# Fitting a nanobody to the helical surface of VapC

The site on ribonuclease VapC posed a problem of mixed chemistry. Its helices presented phenylalanine, leucine and methionine beside charged side chains and the polar backbone of neighbouring loops. A binder had to cover the nonpolar surface without stripping water from polar groups and leaving them unpartnered.

Target sequence: MIIVDTGPFVALFDKDDQHHELCKKTLREIKEPLITNSAVLTETMYLLSFSLKAQELFLDFLQMAGIISRNIDSEFIPRIRQLLHKYEDLPIDFTDASLVALAETENIRMIFTLDHRHFSIYAPKHIRRFSLIPNIET

Starting nanobody: QVQLQESGGGLVQAGGSLRLSCAASGNNAFQPHAGWYRQAPGKEREFVAGIYRDYWVDADSVKGRFTISRDNAKNTVYLQMNSLKPEDTAVYYCAALWIIAMNKYWGQGTQVTVSS

Structure prediction before any mutation:
């Protein structure tokens, strides 16, 4: 499974996004299931609020088995709290912390994100570091 | 320029089964995302089931009774409907979502009527 962050979703559903073509290419090459959580869904809908059509296409994608979505229930809260403390100075936001916890729970190694600067810093418990797509030169 | 045509609708008794087909034509007929929706008289169109590559979901209203599948060689998506109930009576629409083209395509619909 591959975790999808907010950035790629916004890029996929906003044709004017500077990463639109990169994320389309990346999505086309993915052969594994996509997974995310309710924090990413909420952020994506907020950031797509400039276009009801973009929001509707994103909702259609979610509904038509485009992605597996996990609720952030009480089992994730202790780990999210630890991550907020650990990365206070960065700072980590709630959505990023929730995705790190999801990756640990589901034993996921790969994150589809445009925020390589932050995700390369996070040290999950189950692996040494995340594998990040798309490949972005630093 | 994708055209979708549903078939396999009809009249069936409660508890029976029916299989709907959705044939796609045009450019690259089915993308990874396809699904079924339905609209009962006087109600809004609702989601029934969707498929993404090898992964599929069904709506809570049909949970465990309907199965979506596809045959990419035939550019066809199927809805297997089992344990049919009178409340399943509706026009069933096939849909294809082309995220890469930012478009959603609809078929013309096929009537399913479940009698008690």
């Amino acid at each position: 499974m591959i975790i999808v962050d907010t950035g790629p979703f916004v890029a996929l559903f906003d044709k004017d996004d500077q990463h639109h073509e990169l994320c389309k290419k990346t999505l086309r090459e993915i052969k594994e299931p996509l997974i995310t959580n309710s924090a990413v869904l909420t952020e994506t809908m907020y950031l797509l609020s400039f276009s009801l059509k973009a929001q509707e296409l994103f909702l259609d994608f979610l509904q038509m088995a485009g992605i597996i979505s996990r609720n952030i229930d009480s089992e994730f809260i202790p780990r999210i709290r630890q991550l907020l403390h650990k990365y206070e100075d960065l700072p980590i936001d709630f959505t990023d912390a929730s995705l790190v916890a999801l990756a640990e729970t589901e034993n996921i190694r790969m994150i589809f994100t445009l925020d390589h600067r932050h995700f390369s810093i996070y040290a999950p418990k189950h692996i040494r570091r995340f594998s990040l797509i798309p490949n972005i030169e630093t | 320029q994708v055209q979708l045509q549903e078939s396999g609708g009809g009249l069936v008794q409660a508890g029976g089964s029916l299989r709907l087909s959705c044939a796609a034509s045009g450019n690259n007929a089915f993308q990874p995302h396809a699904g079924w929706y339905r609209q009962a008289p006087g109600k809004e169109r609702e989601f029934v089931a969707g498929i993404y590559r090898d992964y599929w979901v069904d709506a809570d209203s049909v949970k465990g009774r309907f199965t979506i599948s596809r045959d990419n060689a035939k550019n066809t998506v199927y809805l297997q409907m089992n344990s049919l109930k009178p409340e399943d009576t509706a026009v069933y629409y096939c849909a294809a979502l082309w995220i890469i083209a930012m478009n959603k395509y609809w078929g013309q619909g096929t009537q399913v009527t479940v009698s008690s």

Residues are numbered sequentially along each chain, not by an antibody convention. All structures were computer models, and every effect on binding was predicted from them rather than measured.

In the starting model, the nanobody's third binding loop (CDR3) covered target Phe13, Leu57 and Phe61, with CDR1 also reaching that last ring. CDR2 lay against target Pro33 and Ala65, while the framework met target Gln63 and Met64. Each nanobody mutant was built from and compared with the incumbent, the best design so far.

## 1. Gly50 to Ser and Tyr55 to Phe

Changing Gly50 to Ser and Tyr55 to Phe in CDR2 was predicted to impair binding. Gly50 had grazed target Met64 and Ala65, and Tyr55 had rested on target Pro33. The mutant could not be placed reliably. Crowding by serine or loss of the tyrosine hydroxyl might have been responsible, and the starting design was kept.

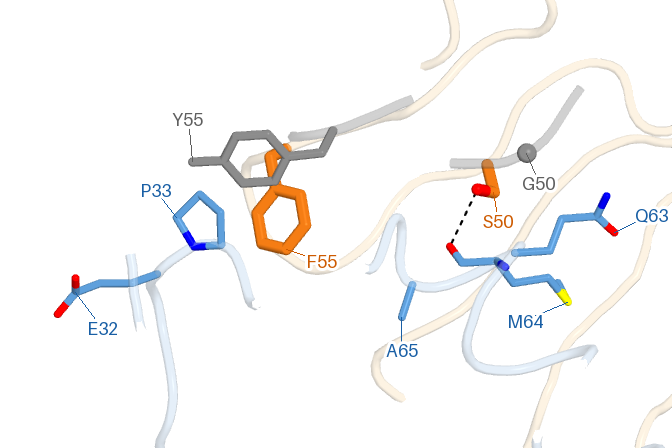
Gly50 to Ser and Tyr55 to Phe near target Pro33, Met64 and Ala65, with old side chains gray, new ones orange and target residues blue. Only one of the repeated predictions is pictured each time, with dashes for its possible hydrogen bonds; some don't hold up in repeat predictions, and the text doesn't count them.

## 2. His33 to Pro and Leu97 to Pro

His33 to Pro in CDR1, together with Leu97 to Pro in CDR3, gave a poorer predicted binder. Both original residues had contacted target Phe61, and the leucine also met target Met64. No dependable complex emerged. Proline restricts the backbone and lacks an amide hydrogen, so either mutation could have distorted its loop. Neither was retained.

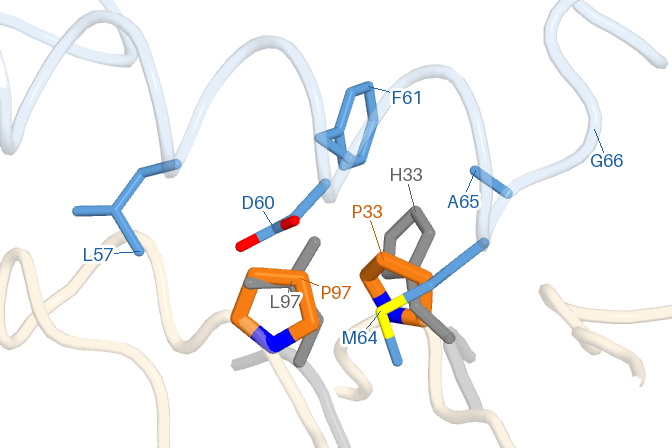
His33 to Pro and Leu97 to Pro beside target Phe61 and Met64.

## 3. Trp56 to Thr and Ile99 to Leu

Predicted binding was weaker with Trp56 to Thr and Ile99 to Leu. In CDR2, Trp56 had only brushed target Ala65, whereas Ile99 in CDR3 had sat against target Phe13 and Phe61. The mutant's position was uncertain, and this comparison could not apportion the loss between the mutations. The starting design remained the incumbent.

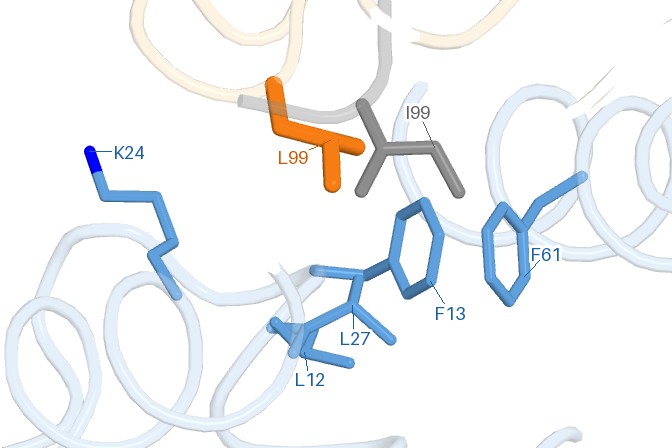
Ile99 to Leu among target Leu12, Phe13, Leu27 and Phe61.

## 4. Ile100 to Phe

Ile100 to Phe in CDR3 was predicted to improve binding. Isoleucine had lain against target Lys24 and Arg28. Phenylalanine kept those contacts, reached target Leu27 and formed a backbone hydrogen bond to target Lys24. The added contacts or a shift in the loop may have supplied the gain, and this mutant became the incumbent.

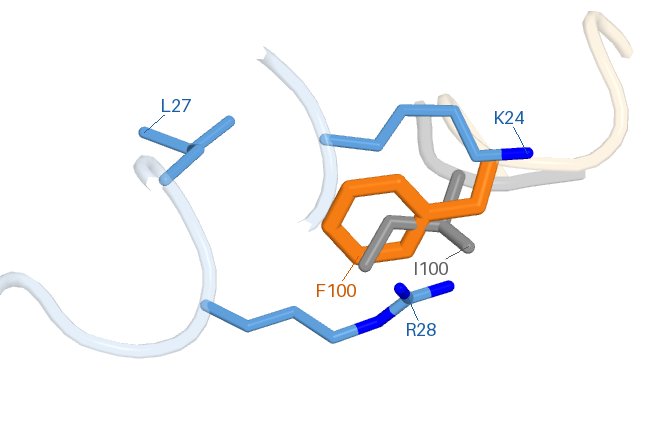
Ile100 to Phe beside target Lys24, Leu27 and Arg28.

## 5. Ile99 to Leu

On its own, Ile99 to Leu produced a far poorer predicted binder and was discarded. Isoleucine had fitted against target Phe13 and Phe61, but the leucine mutant had no trustworthy placement. Because these isomers are similarly hydrophobic, shape probably mattered: branching next to the backbone may have suited the aromatic patch or steadied CDR3.

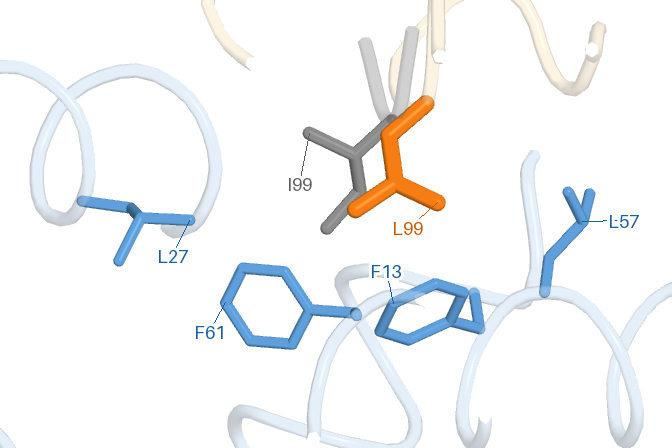
Ile99 to Leu near target Phe13, Leu27, Leu57 and Phe61.

## 6. Gly35 to Lys and Phe100 to Tyr

Combining Gly35 to Lys with Phe100 to Tyr was predicted to impair binding severely. Gly35 in CDR1 had just reached target Met64, while Phe100 had engaged target Lys24, Leu27 and Arg28. The new contacts could not be established. A long, charged chain may have found no room at position 35, although the added hydroxyl at position 100 could also have contributed. Both mutations were dropped.

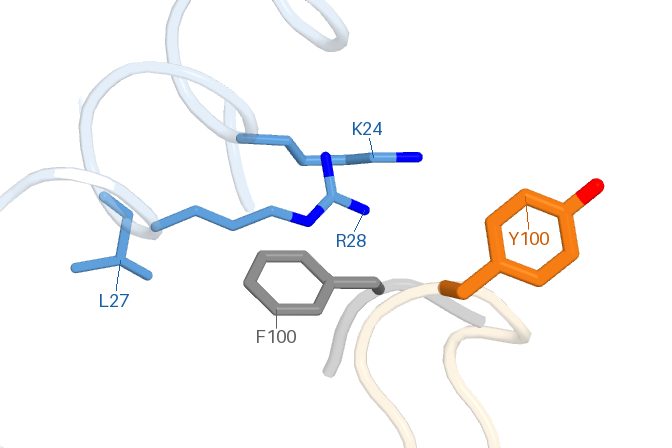
Phe100 to Tyr, overlaid on the incumbent's pose, with target Lys24, Leu27 and Arg28.

## 7. Lys104 to Ser

Lys104 to Ser in CDR3 weakened predicted binding and was not kept. Lysine had lain against target Asp60 and formed a salt bridge with it. Although the mutant's arrangement was unresolved, short, neutral serine could not have reproduced that charge pairing.

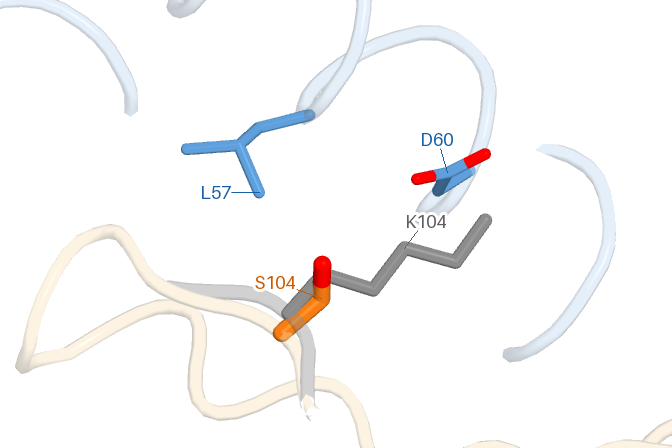
Lys104 to Ser near target Leu57 and Asp60.

## 8. Lys104 to Ala

The Lys104 to Ala mutant was also a poorer predicted binder, again without a reliable model of the complex. Small polar and nonpolar replacements had now both fallen short, suggesting that lysine's reach and attraction to target Asp60 mattered. Lysine stayed.

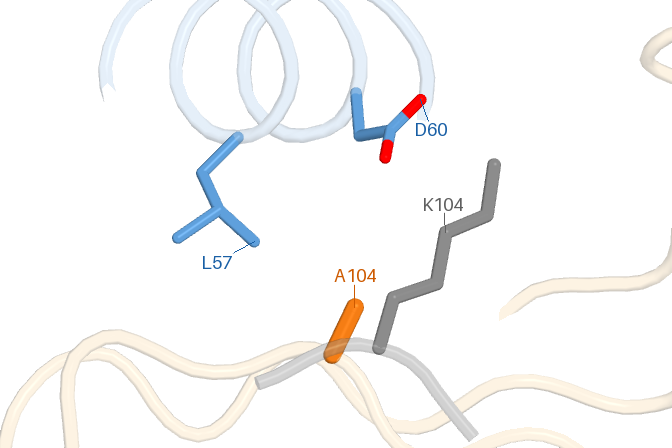
Lys104 to Ala near target Leu57 and Asp60.

## 9. Tyr55 to Lys

With Tyr55 to Lys, predicted binding was much weaker. The tyrosine had covered target Pro33, and the mutant yielded no convincing arrangement. A positive charge may have been unwelcome beside that nonpolar ring and nearby target Lys31. The incumbent stood.

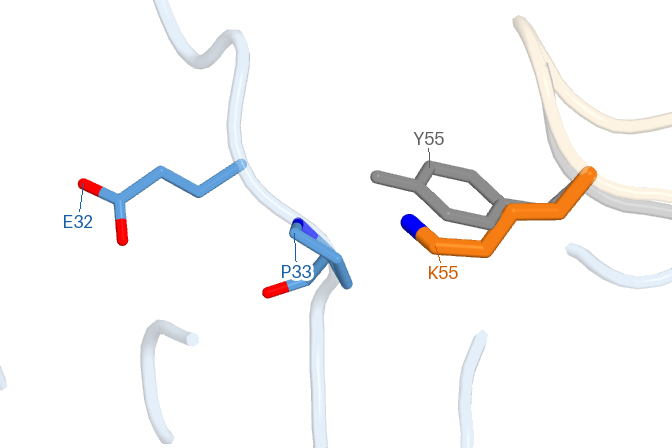
Tyr55 to Lys, overlaid on the incumbent's pose, with target Glu32 and Pro33.

## 10. Met102 to Leu

Met102 to Leu in CDR3 gave a better predicted binder and was carried forward. In the incumbent, methionine had contacted target Phe13, Ala54 and Leu57, with a backbone hydrogen bond to target Lys53. Leucine instead met target Phe13, Lys15 and Leu57. Its less flexible side chain may have fitted this largely nonpolar patch well enough to offset the lost bond.

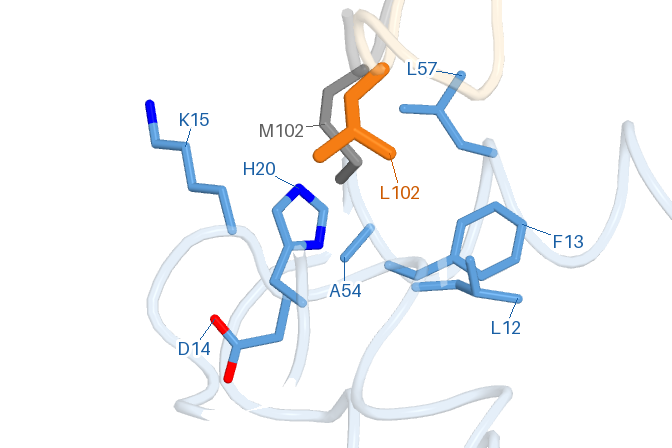
Met102 to Leu among target Phe13, Lys15, Ala54 and Leu57.

## 11. His33 to Ile and Tyr52 to Arg

Together, His33 to Ile and Tyr52 to Arg were predicted to improve binding greatly. Isoleucine kept histidine's contacts with target Phe61 and Met64 and added target Ala65, matching a nonpolar side chain to a nonpolar surface. In CDR2, Tyr52 had rested on target Ala65 and Gly66. Arginine lay against target Leu34 and Ala65 and hydrogen-bonded to the backbone of target Ile30 and Glu32. Its long chain ends in hydrogen-bond donors well suited to a loop's carbonyl oxygens.

The surroundings also shifted. Binder Ile51 gained a backbone-to-backbone hydrogen bond with target Met64, and binder Tyr55 reached target Gly66. Binder Arg53 exchanged hydrogen bonds to the backbone of target Leu27 and Ile30 for contact with target Lys31, while binder Val57 left target Ala65. Neither mutation could be credited separately, and both entered the incumbent.

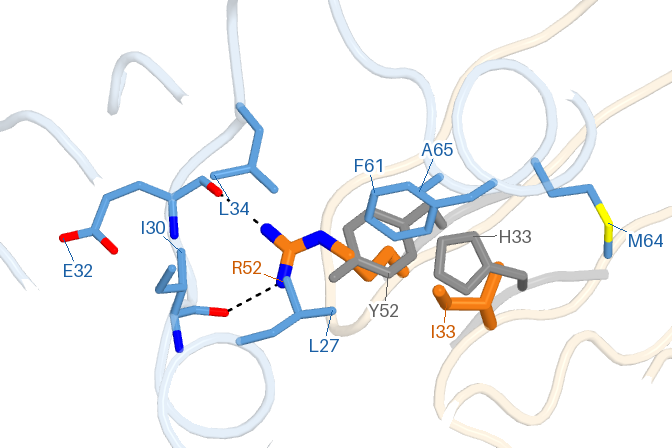
His33 to Ile and Tyr52 to Arg with target Ile30, Glu32, Leu34, Phe61, Met64 and Ala65.

## 12. Phe100 to Ser

Predicted binding was stronger after Phe100 to Ser, which was retained. Phenylalanine had pressed against target Lys24 and Arg28, with a backbone hydrogen bond to the former, whereas serine scarcely reached that lysine. The contacts did not explain the gain. Perhaps the ring that had helped earlier no longer suited the remodelled interface.

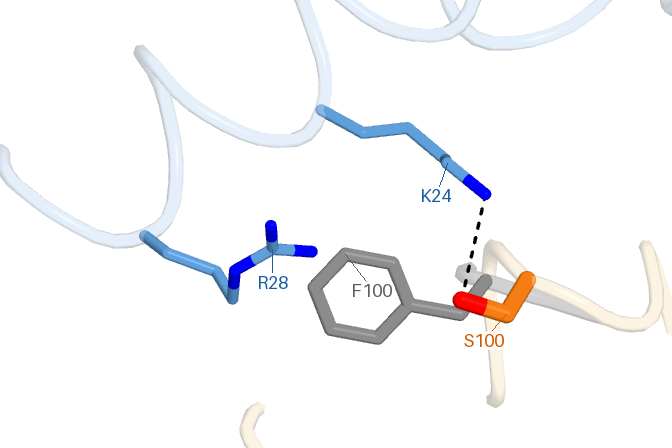
Phe100 to Ser beside target Lys24 and Arg28.

## 13. Gly50 to Pro

Gly50 to Pro made a much poorer predicted binder and was rejected. Proline contacted target Met64 more fully than glycine had, binder Arg53 bonded to the backbone of target Leu27, and binder Tyr55 met target Glu32. However, binder Tyr37 lost contact with target Met64, and binder Arg52 lost both its hydrogen bond to the target Glu32 backbone and its contact with target Leu34. The rigid ring probably displaced interactions worth more than those it created.

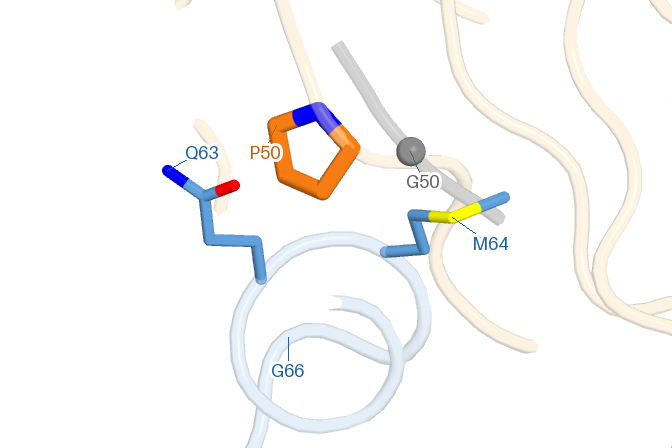
Gly50 to Pro near target Gln63, Met64 and Gly66.

## 14. Tyr55 to Val

Tyr55 to Val left predicted binding about the same. Valine preserved the contact with target Pro33 but not that with target Gly66, suggesting that an aromatic ring was dispensable in this background. The incumbent kept tyrosine.

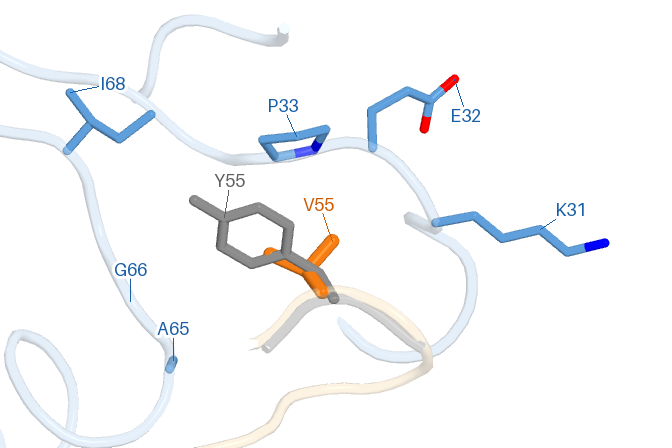
Tyr55 to Val near target Glu32, Pro33 and Gly66.

## 15. Tyr55 to Thr

Tyr55 to Thr likewise made little difference to predicted binding and was not adopted. Threonine, shaped like valine but bearing a hydroxyl, also held target Pro33 and gave up target Gly66. Modest, uncharged polarity appeared tolerable here.

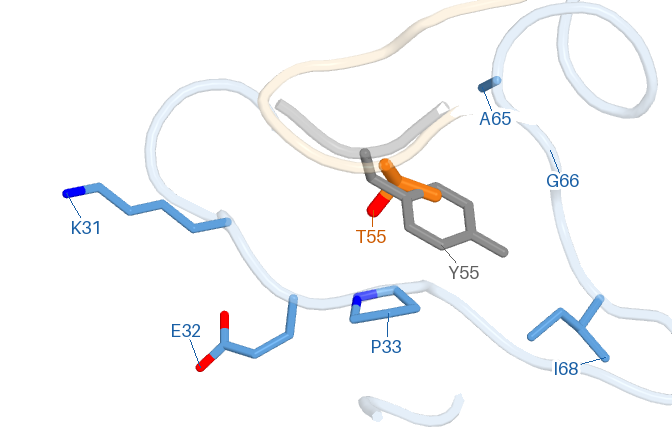
Tyr55 to Thr near target Glu32, Pro33 and Gly66.

## 16. Val57 to Gly and Asn103 to Val

Val57 to Gly in CDR2, paired with Asn103 to Val in CDR3, was predicted to impair binding. Val57 had rested on target Gly66, but glycine made no consistent contact. Asn103 had skimmed target Lys53 and Leu57, and its replacement brushed only the latter. Binder Tyr37 also lost its hydrogen bond to target Gln63. These losses plausibly loosened the interface, though neither mutation was isolated, and the pair was set aside.

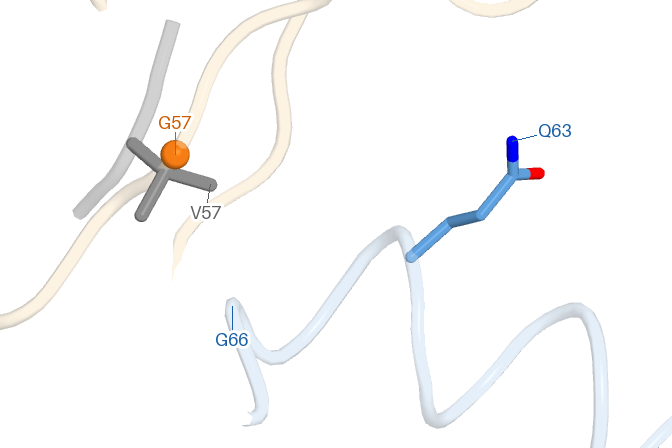
Val57 to Gly near target Gln63 and Gly66.

## 17. Ala34 to Met

Predicted binding was essentially unchanged by Ala34 to Met in CDR1. Both residues made only glancing contact with target Met64, so the extra bulk apparently added nothing to the interface. Alanine remained.

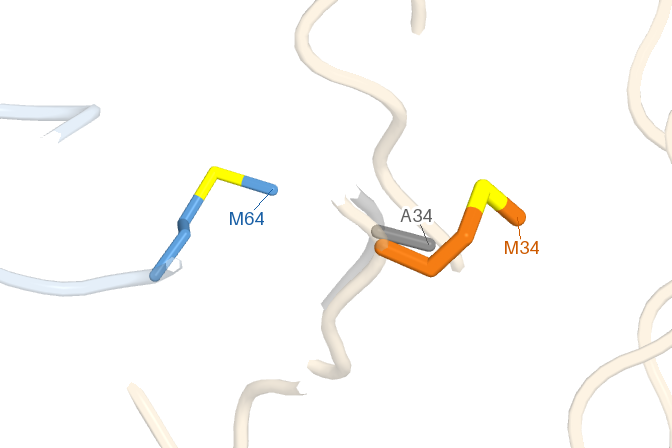
Ala34 to Met beside target Met64.

## The resulting design

The best design was mutant 12, a far better predicted binder than the start, with a confidently modelled interface. Its net mutations were His33 to Ile, Tyr52 to Arg, Ile100 to Ser (by way of Phe) and Met102 to Leu.

Final nanobody: QVQLQESGGGLVQAGGSLRLSCAASGNNAFQPIAGWYRQAPGKEREFVAGIRRDYWVDADSVKGRFTISRDNAKNTVYLQMNSLKPEDTAVYYCAALWISALNKYWGQGTQVTVSS

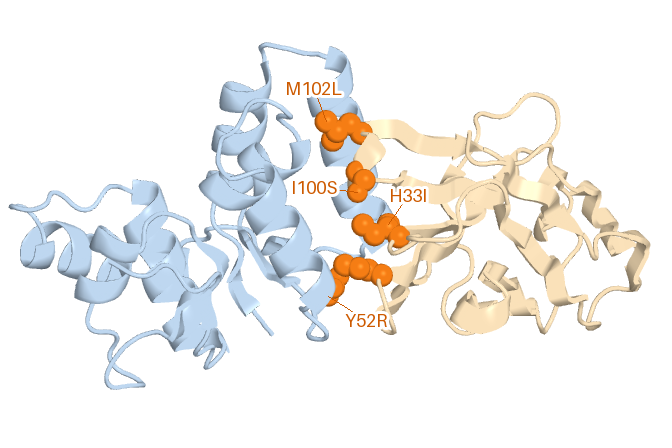
The final complex, with the target pale blue, the binder pale orange and side chains that differ from the start as orange spheres.

The predictions favored closely fitted aliphatic side chains on the target's nonpolar surface. Binder Ile33 and Leu97 covered target Phe61 and Met64, binder Ile99 met target Leu12, Lys24 and Phe61, and binder Leu102 met target Phe13, Lys15 and His20. The binder's framework aromatics, Tyr37 and Phe47, engaged target Gln63 and Met64 but were never varied.

Around this core, the models favored long, basic side chains with specific partners: binder Lys104 for target Asp60, and binder Arg52, tested only alongside Ile33, for the backbone of target Ile30 and Glu32. In the final setting, binder position 55 accepted tyrosine, valine or threonine, and position 100 did better with serine than phenylalanine.

The predictions argued against leucine at binder position 99, lysine at 55, proline in place of Gly50 and small, neutral residues at 104. Prolines at 33 and 97, lysine at 35, serine at 50 and glycine at 57 were also suspect, but only on the evidence of paired mutations.